The starting design was a 63-residue helical minibinder aimed at a bacterial nucleotidyl transferase of the AbiEii/AbiGii toxin family. Every structure and effect on binding described here came from a model, and nothing was measured in the laboratory.

Target sequence: MKGLKNLSVKELAAYISEYLRKNDIEVVLTGGTCVSIYTKNKYVSLDLDFVVTRYIDMKKIKKLLGKIAFKEKGRHFKHKNIEYFIEFIPPPLSVGEESVKEISEIKVKKYLLKILSPTDCVKDRLAAFYHWNDRQSLYQALMVCKEQDVNLNELKRWSKNEGMINKFLDFKKELLI

Starting binder sequence: MYRQYYRIHYAFYLKEAEKTGDKEMFKLLKKFKELFDNADDDDSETSSELFNIMLKLYRLFLQ

Folding the sequences together gives this model.
Amino acid sequence: MKGLKNLSVKELAAYISEYLRKNDIEVVLTGGTCVSIYTKNKYVSLDLDFVVTRYIDMKKIKKLLGKIAFKEKGRHFKHKNIEYFIEFIPPPLSVGEESVKEISEIKVKKYLLKILSPTDCVKDRLAAFYHWNDRQSLYQALMVCKEQDVNLNELKRWSKNEGMINKFLDFKKELLI
Amino acid sequence: MYRQYYRIHYAFYLKEAEKTGDKEMFKLLKKFKELFDNADDDDSETSSELFNIMLKLYRLFLQ
Repeated sequence: MKGLKNLSVKELAAYISEYLRKNDIEVVLTGGTCVSIYTKNKYVSLDLDFVVTRYIDMKKIKKLLGKIAFKEKGRHFKHKNIEYFIEFIPPPLSVGEESVKEISEIKVKKYLLKILSPTDCVKDRLAAFYHWNDRQSLYQALMVCKEQDVNLNELKRWSKNEGMINKFLDFKKELLI
Repeated sequence: MYRQYYRIHYAFYLKEAEKTGDKEMFKLLKKFKELFDNADDDDSETSSELFNIMLKLYRLFLQ
């Protein structure tokens, strides 16, 4: 078996997702690593953020990750030979206050990675910009929009429902530059 | 980034508890806030407890 340290971030995310799924833990990749995947690593995140979609005791996750040498360190799971950290987020899967209804899937070799759609990835990054004025997340959202087909009408609808139409207009202005 | 998700979920469940008067939700939310406001990111036990409280809130919300 090839060592885990030789996997790309997309390959590692898919491996972890498949490993957990085989043990009845369903996860969806969210956060900055979605940006890394959708921009082909033009942005790089070291955190693999997984939302757990169903009830699971964190003790089970700790045990399973320990079997593949990922050890608990605070809120992260770390492997001595791997630069990426793993973090888990409890359900529900949401972007801002709205539940995510559709989950994208990427086939990586024979593994299936469940991941936010490009549009929901942008919503996730925009939520940080809207609510915490996180301009790094704004720039990440812009990068995804330039690399992927993103539904701008859906972003506008969602931004209105989040009460953030003015910041959406700022985002759109930046996108057109 | 887990802090952003926790802040959003905390606010969501607080609104739900206020609507329903669910005393168990209020108890869990009070415990969550005390732990979260004082959380040390390097404390694995606190991180696990925060996660577990959110699971309990989610379960109560689904009922």

The binder sat with helices 1 and 3 against target residues 87 to 92, a strand running into three prolines. On helix 1, Y5 touched target I89, Y6 and H9 met the prolines, and Q4 and I8 reached target W132. On helix 3, F51 lay among target V52, M58, F88, I89 and P90, with L55 and Y58 against the prolines. In a binder loop, D41 formed a salt bridge and a backbone hydrogen bond with target R75. Each variant was compared with its parent sequence, the best design up to that point.

With Y2H, Y6I and R7M, predicted affinity for the target fell. Binder H2 hydrogen-bonded to target E87 but gave up the tyrosine's contact with target R75, and binder D41 lost its packing and backbone bond there too. Binder I6 still touched target P90, while M7 made no lasting contact. The looser hold on R75 may have contributed, and the starting design remained the parent.

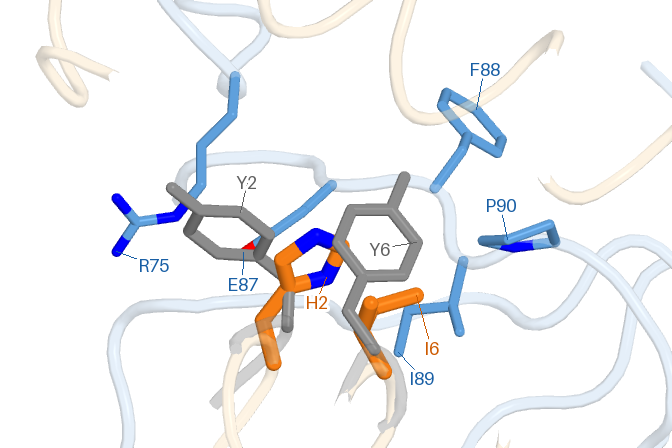
Y2H and Y6I near target R75, E87 and P90, with old side chains in gray, new ones in orange and target residues in blue. These views use one predicted model apiece and draw its polar contacts as dashes; some don't hold up in repeat predictions, and the text doesn't count them.

The takeaway for Y5W, F51T and R59W was that predicted binding deteriorated sharply. The model could not place this binder reliably, leaving only the old contacts to reason from. Threonine is small and polar, and probably could not fill the hydrophobic site of binder F51. The bulky tryptophans, replacing residues that touched target I89 and Y55, may also have interfered.

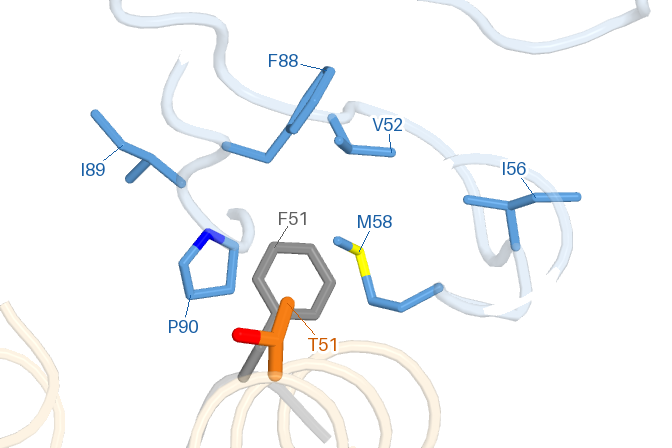
F51T among target V52, M58, F88, I89 and P90.

Judged against the parent sequence, I8M and H9K conferred improved binding in the model. Binder M8 kept target G96 and W132 and exchanged E97 for H131. Binder K9 traded the histidine's bond to target S94 for hydrogen bonds to the backbone of target P90 and P92, plausibly because lysine's flexible chain can bring its amine to exposed carbonyls. Binder Y5 also engaged target D124 and R125. Both changes were carried forward, and their separate effects were unknown.

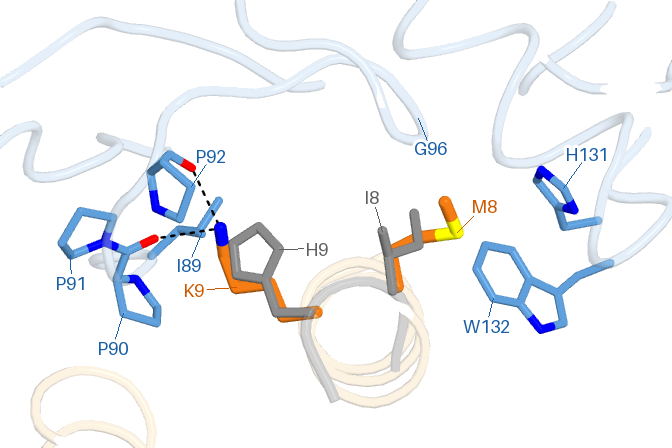
H9K and I8M near target P90, P92, G96, H131 and W132.

With K23Q and L55S installed, the design was predicted to be an equivalent binder. Binder position 23 stayed out of the interface. Binder S55 still touched target Y55 and P91 and added a hydrogen bond to the backbone of target I56. This and new contacts from binder S48 may have offset Y5's loss of target D124. Neither change was kept.

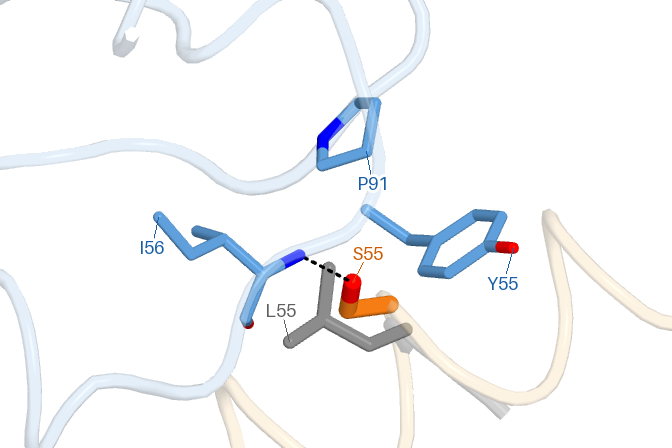
L55S beside target Y55, I56 and P91.

Y6F, S44L and F51Q were modeled next, and appeared to impair binding severely. No dependable complex emerged. Glutamine put a polar amide in the nonpolar site of binder F51, and leucine lacked the hydroxyl with which S44 could bond to the backbone of target G74. Either might have been costly, and the loss of binder Y6's hydroxyl could not be judged separately.

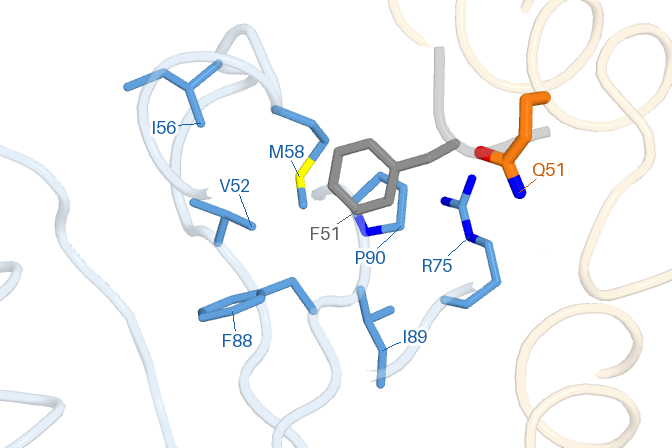
F51Q among target V52, M58, F88, I89 and P90.

The binder with K9F and D41N was a much weaker predicted hit than its parent. Binder F9 lay against target I89, P90 and P92, but its ring could not replace lysine's hydrogen bonds. Neutral N41 lost the salt bridge and all other steady contact with target R75, and binder Y5 lost its bond to target R125. Added nonpolar contact apparently did not repay these polar losses.

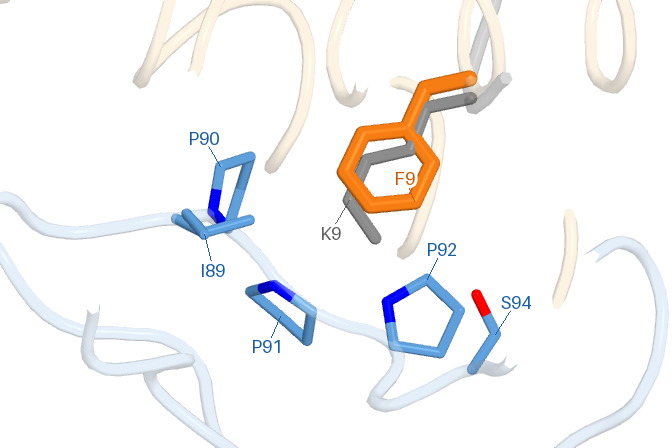
K9F beside target I89, P90, P91, P92 and S94.

With M1Q and Y13V, computed affinity dropped steeply. Binder M1 had only grazed target R125, and Q1 did little more. Binder Y13 had brushed target P91 and P92, whereas V13 made no steady contact, and D41 lost its backbone bond to target R75. These small differences did not explain so large a drop.

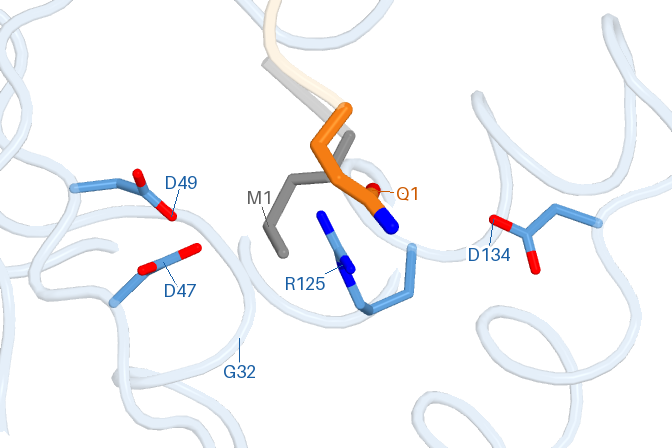
M1Q near target R125 and D134.

For F51V, L55A and Y58V, the takeaway was a large deterioration in predicted binding. The model found no convincing arrangement of the two proteins. All three changes shortened helix 3 side chains that had covered the target's prolines and nearby hydrophobic residues. The replacements were still nonpolar, which suggested that this surface needed bulk as well as hydrophobicity.

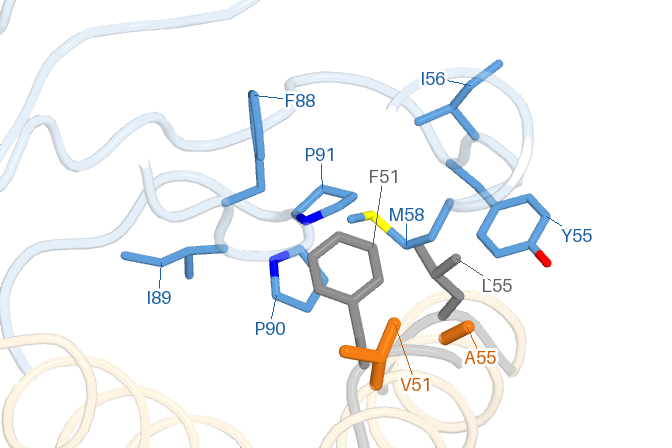
F51V and L55A near target Y55, M58, F88, P90 and P91.

Relative to the parent, Y5R, R7S and L55F conferred diminished binding in the prediction. Binder R5 formed a salt bridge with target D49, but lost the tyrosine's bonds to target D124 and R125 and put its positive charge close to R125. Binder S7 no longer reached target W132, and D41 loosened on target R75. Although binder F55 added target V52 and R54, repulsion and lost contacts may have outweighed the gains.

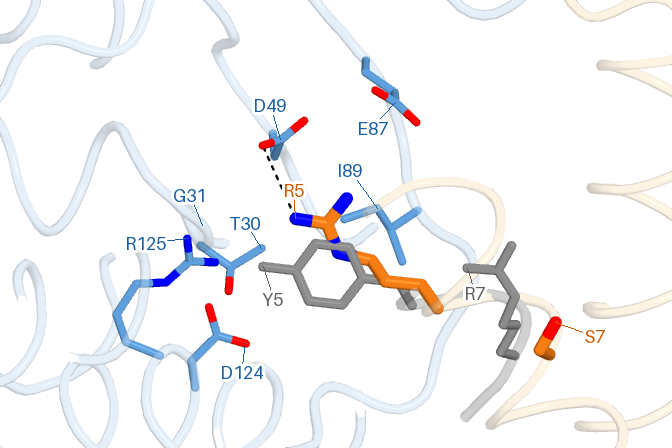
Y5R and R7S near target D49, I89, D124 and R125.

With Y2N, Y6W and Y58M in place, the design was expected to be a far inferior binder. Its position on the target was too uncertain to read contacts from. Binder Y6 and Y58 had both rested on the target's prolines, whose rings pair well with aromatic faces. Tryptophan may have been too large and methionine a poor substitute, while the shorter N2 may have lost target R75 and E87.

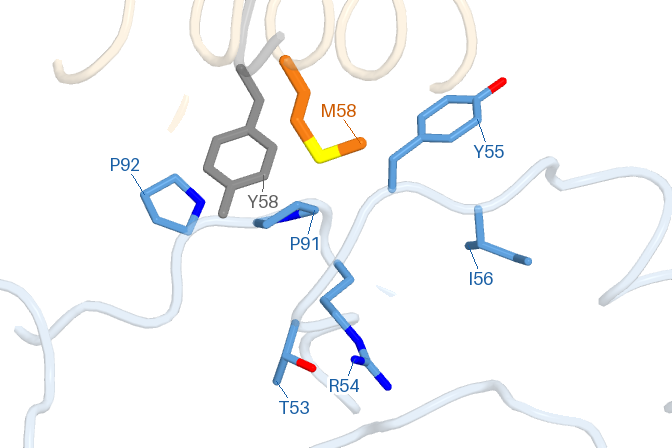
Y58M near target Y55, P91 and P92.

When Y5F and Y58F were modeled, they appeared to weaken binding. Each removed just a hydroxyl. Binder F58 kept target P91 and P92 and added R54. Binder F5 kept target I89 but turned to T30 and D49, giving up its hydrogen bonds to D124 and R125, while binder K9 lost its bond to target P90. Position 5 seemed the likelier cause, though it was not isolated.

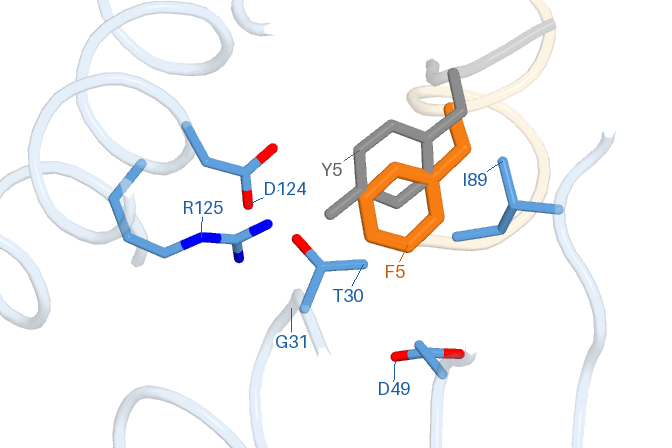
Y5F near target T30, D49, I89, D124 and R125.

The binder carrying Y5N and R7I came out as a weaker predicted hit. Binder N5 touched target I89 but was apparently too short to reach D124 and R125. Binder I7 only skimmed target W132, and both D41 and S47 lost packing against target R75. Polarity alone did not reproduce the tyrosine's contacts.

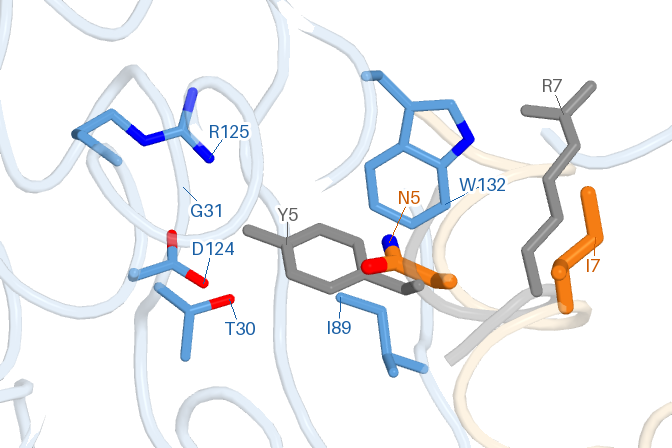
Y5N and R7I near target I89, D124, R125 and W132.

With Y2T, R7E and F12I, predicted affinity rose. Binder T2 hydrogen-bonded to target E87. Binder E7 kept its packing on target W132 and added a hydrogen bond, as suits a carboxylate beside an indole NH. Binder I12 touched target E97, where phenylalanine had made no steady contact. D41 lost its backbone bond to target R75, so that bond was evidently dispensable. The three changes together entered the parent sequence.

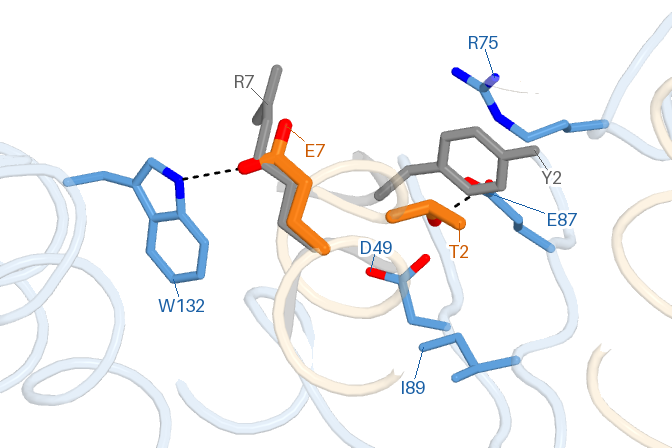
Y2T and R7E near target R75, E87 and W132.

The lesson of Y5H, E7R and L55M was that predicted binding held steady. Binder H5 lost the bonds to target D124 and R125, and R7 lost the bond to target W132. Binder M55, however, spread onto target V52, R54 and I56, and K9 shifted from target P90 toward S94. Broader packing may have compensated, so the tyrosine at position 5 was not indispensable. The parent was retained.

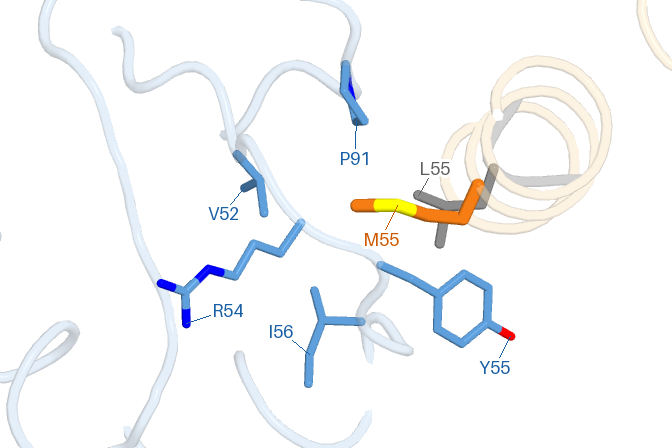
L55M among target V52, R54, Y55, I56 and P91.

Against that parent, A39S and L55S conferred poorer modeled binding. Binder position 39 made no steady contact in either form. This time binder S55 touched only target Y55, losing P91 without gaining the earlier bond to I56. Binder Y5 also swung from target D124 and R125 to the proline backbone. Serine thus looked an unreliable substitute for leucine, with an effect that may have depended on the surrounding sequence.

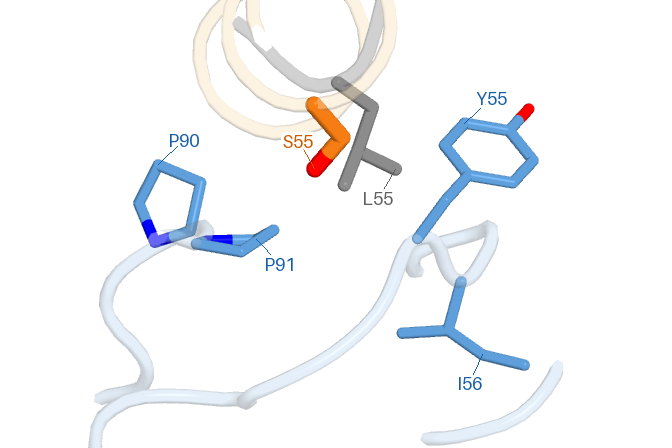
L55S near target Y55, I56, P90 and P91.

With D41Q and M54L installed, the design was predicted to be an inferior binder. Binder Q41 barely reached target G74 and R75, and the salt bridge was gone. Binder L54 still lay on target P90, although F51 lost target V52. Both variants that neutralized position 41 fared worse, suggesting that its charge mattered, but each carried a second change.

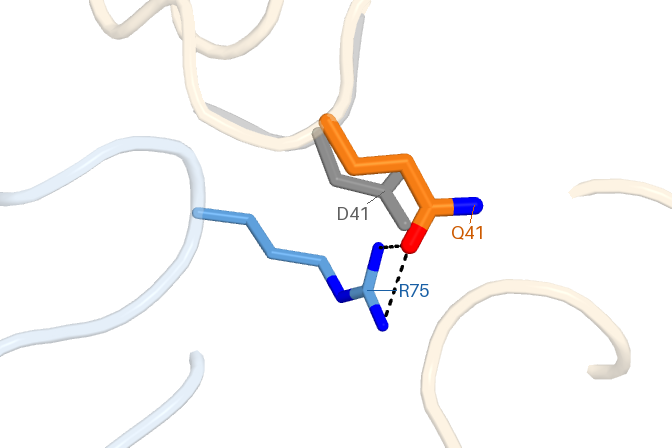
D41Q beside target R75.

In the model, Q4K and Y5F appeared to impair binding. Binder K4 kept target W132 and gained a salt bridge with target D134. Binder F5 again lost the bonds to target D124 and R125, and K9 again lost its bond to target P90. The new charge pair apparently could not make up for these losses, and the parent stood.

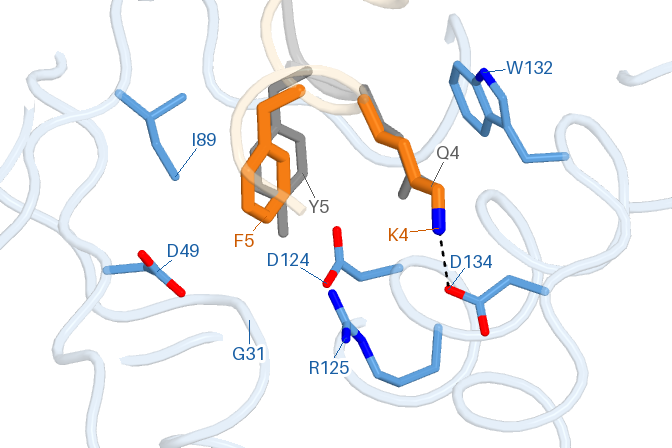
Y5F and Q4K near target D124, R125, W132 and D134.

The best design overall carried Y2T, R7E, I8M, H9K and F12I, all on helix 1. It was predicted to bind far better than the start, with a confidently modeled interface that also included a salt bridge from binder K15 to target E97.

Final binder sequence: MTRQYYEMKYAIYLKEAEKTGDKEMFKLLKKFKELFDNADDDDSETSSELFNIMLKLYRLFLQ

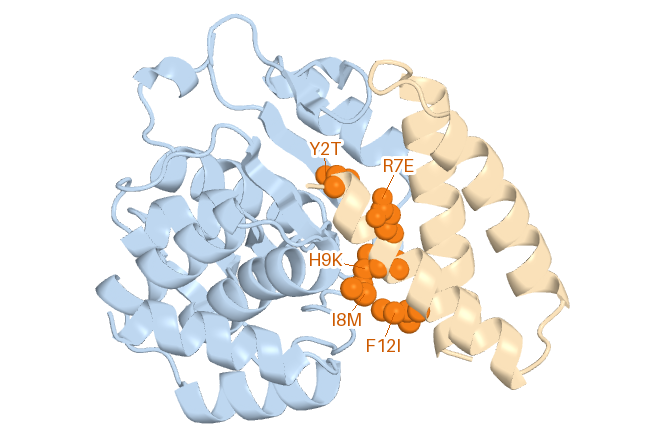
The whole final complex, with the target in pale blue, the binder in pale orange and side chains that differ from the start as orange spheres.

The predictions favored large hydrophobic side chains over the target's prolines and the patch beside them: phenylalanine at binder position 51, aromatic rings at 6 and 58, and leucine or perhaps methionine at 55. Around this core they favored well-placed polar groups: Y5 reaching target D124 and R125, K9 on the proline backbone, D41 opposite target R75, T2 at target E87 and E7 at target W132. Binder M8 and I12 added packing near target W132 and E97.

The predictions disfavored small or polar residues at binder position 51, loss of the negative charge at 41, and phenylalanine or a positive charge at 5. Because changes always came in groups, each of these preferences remained an inference.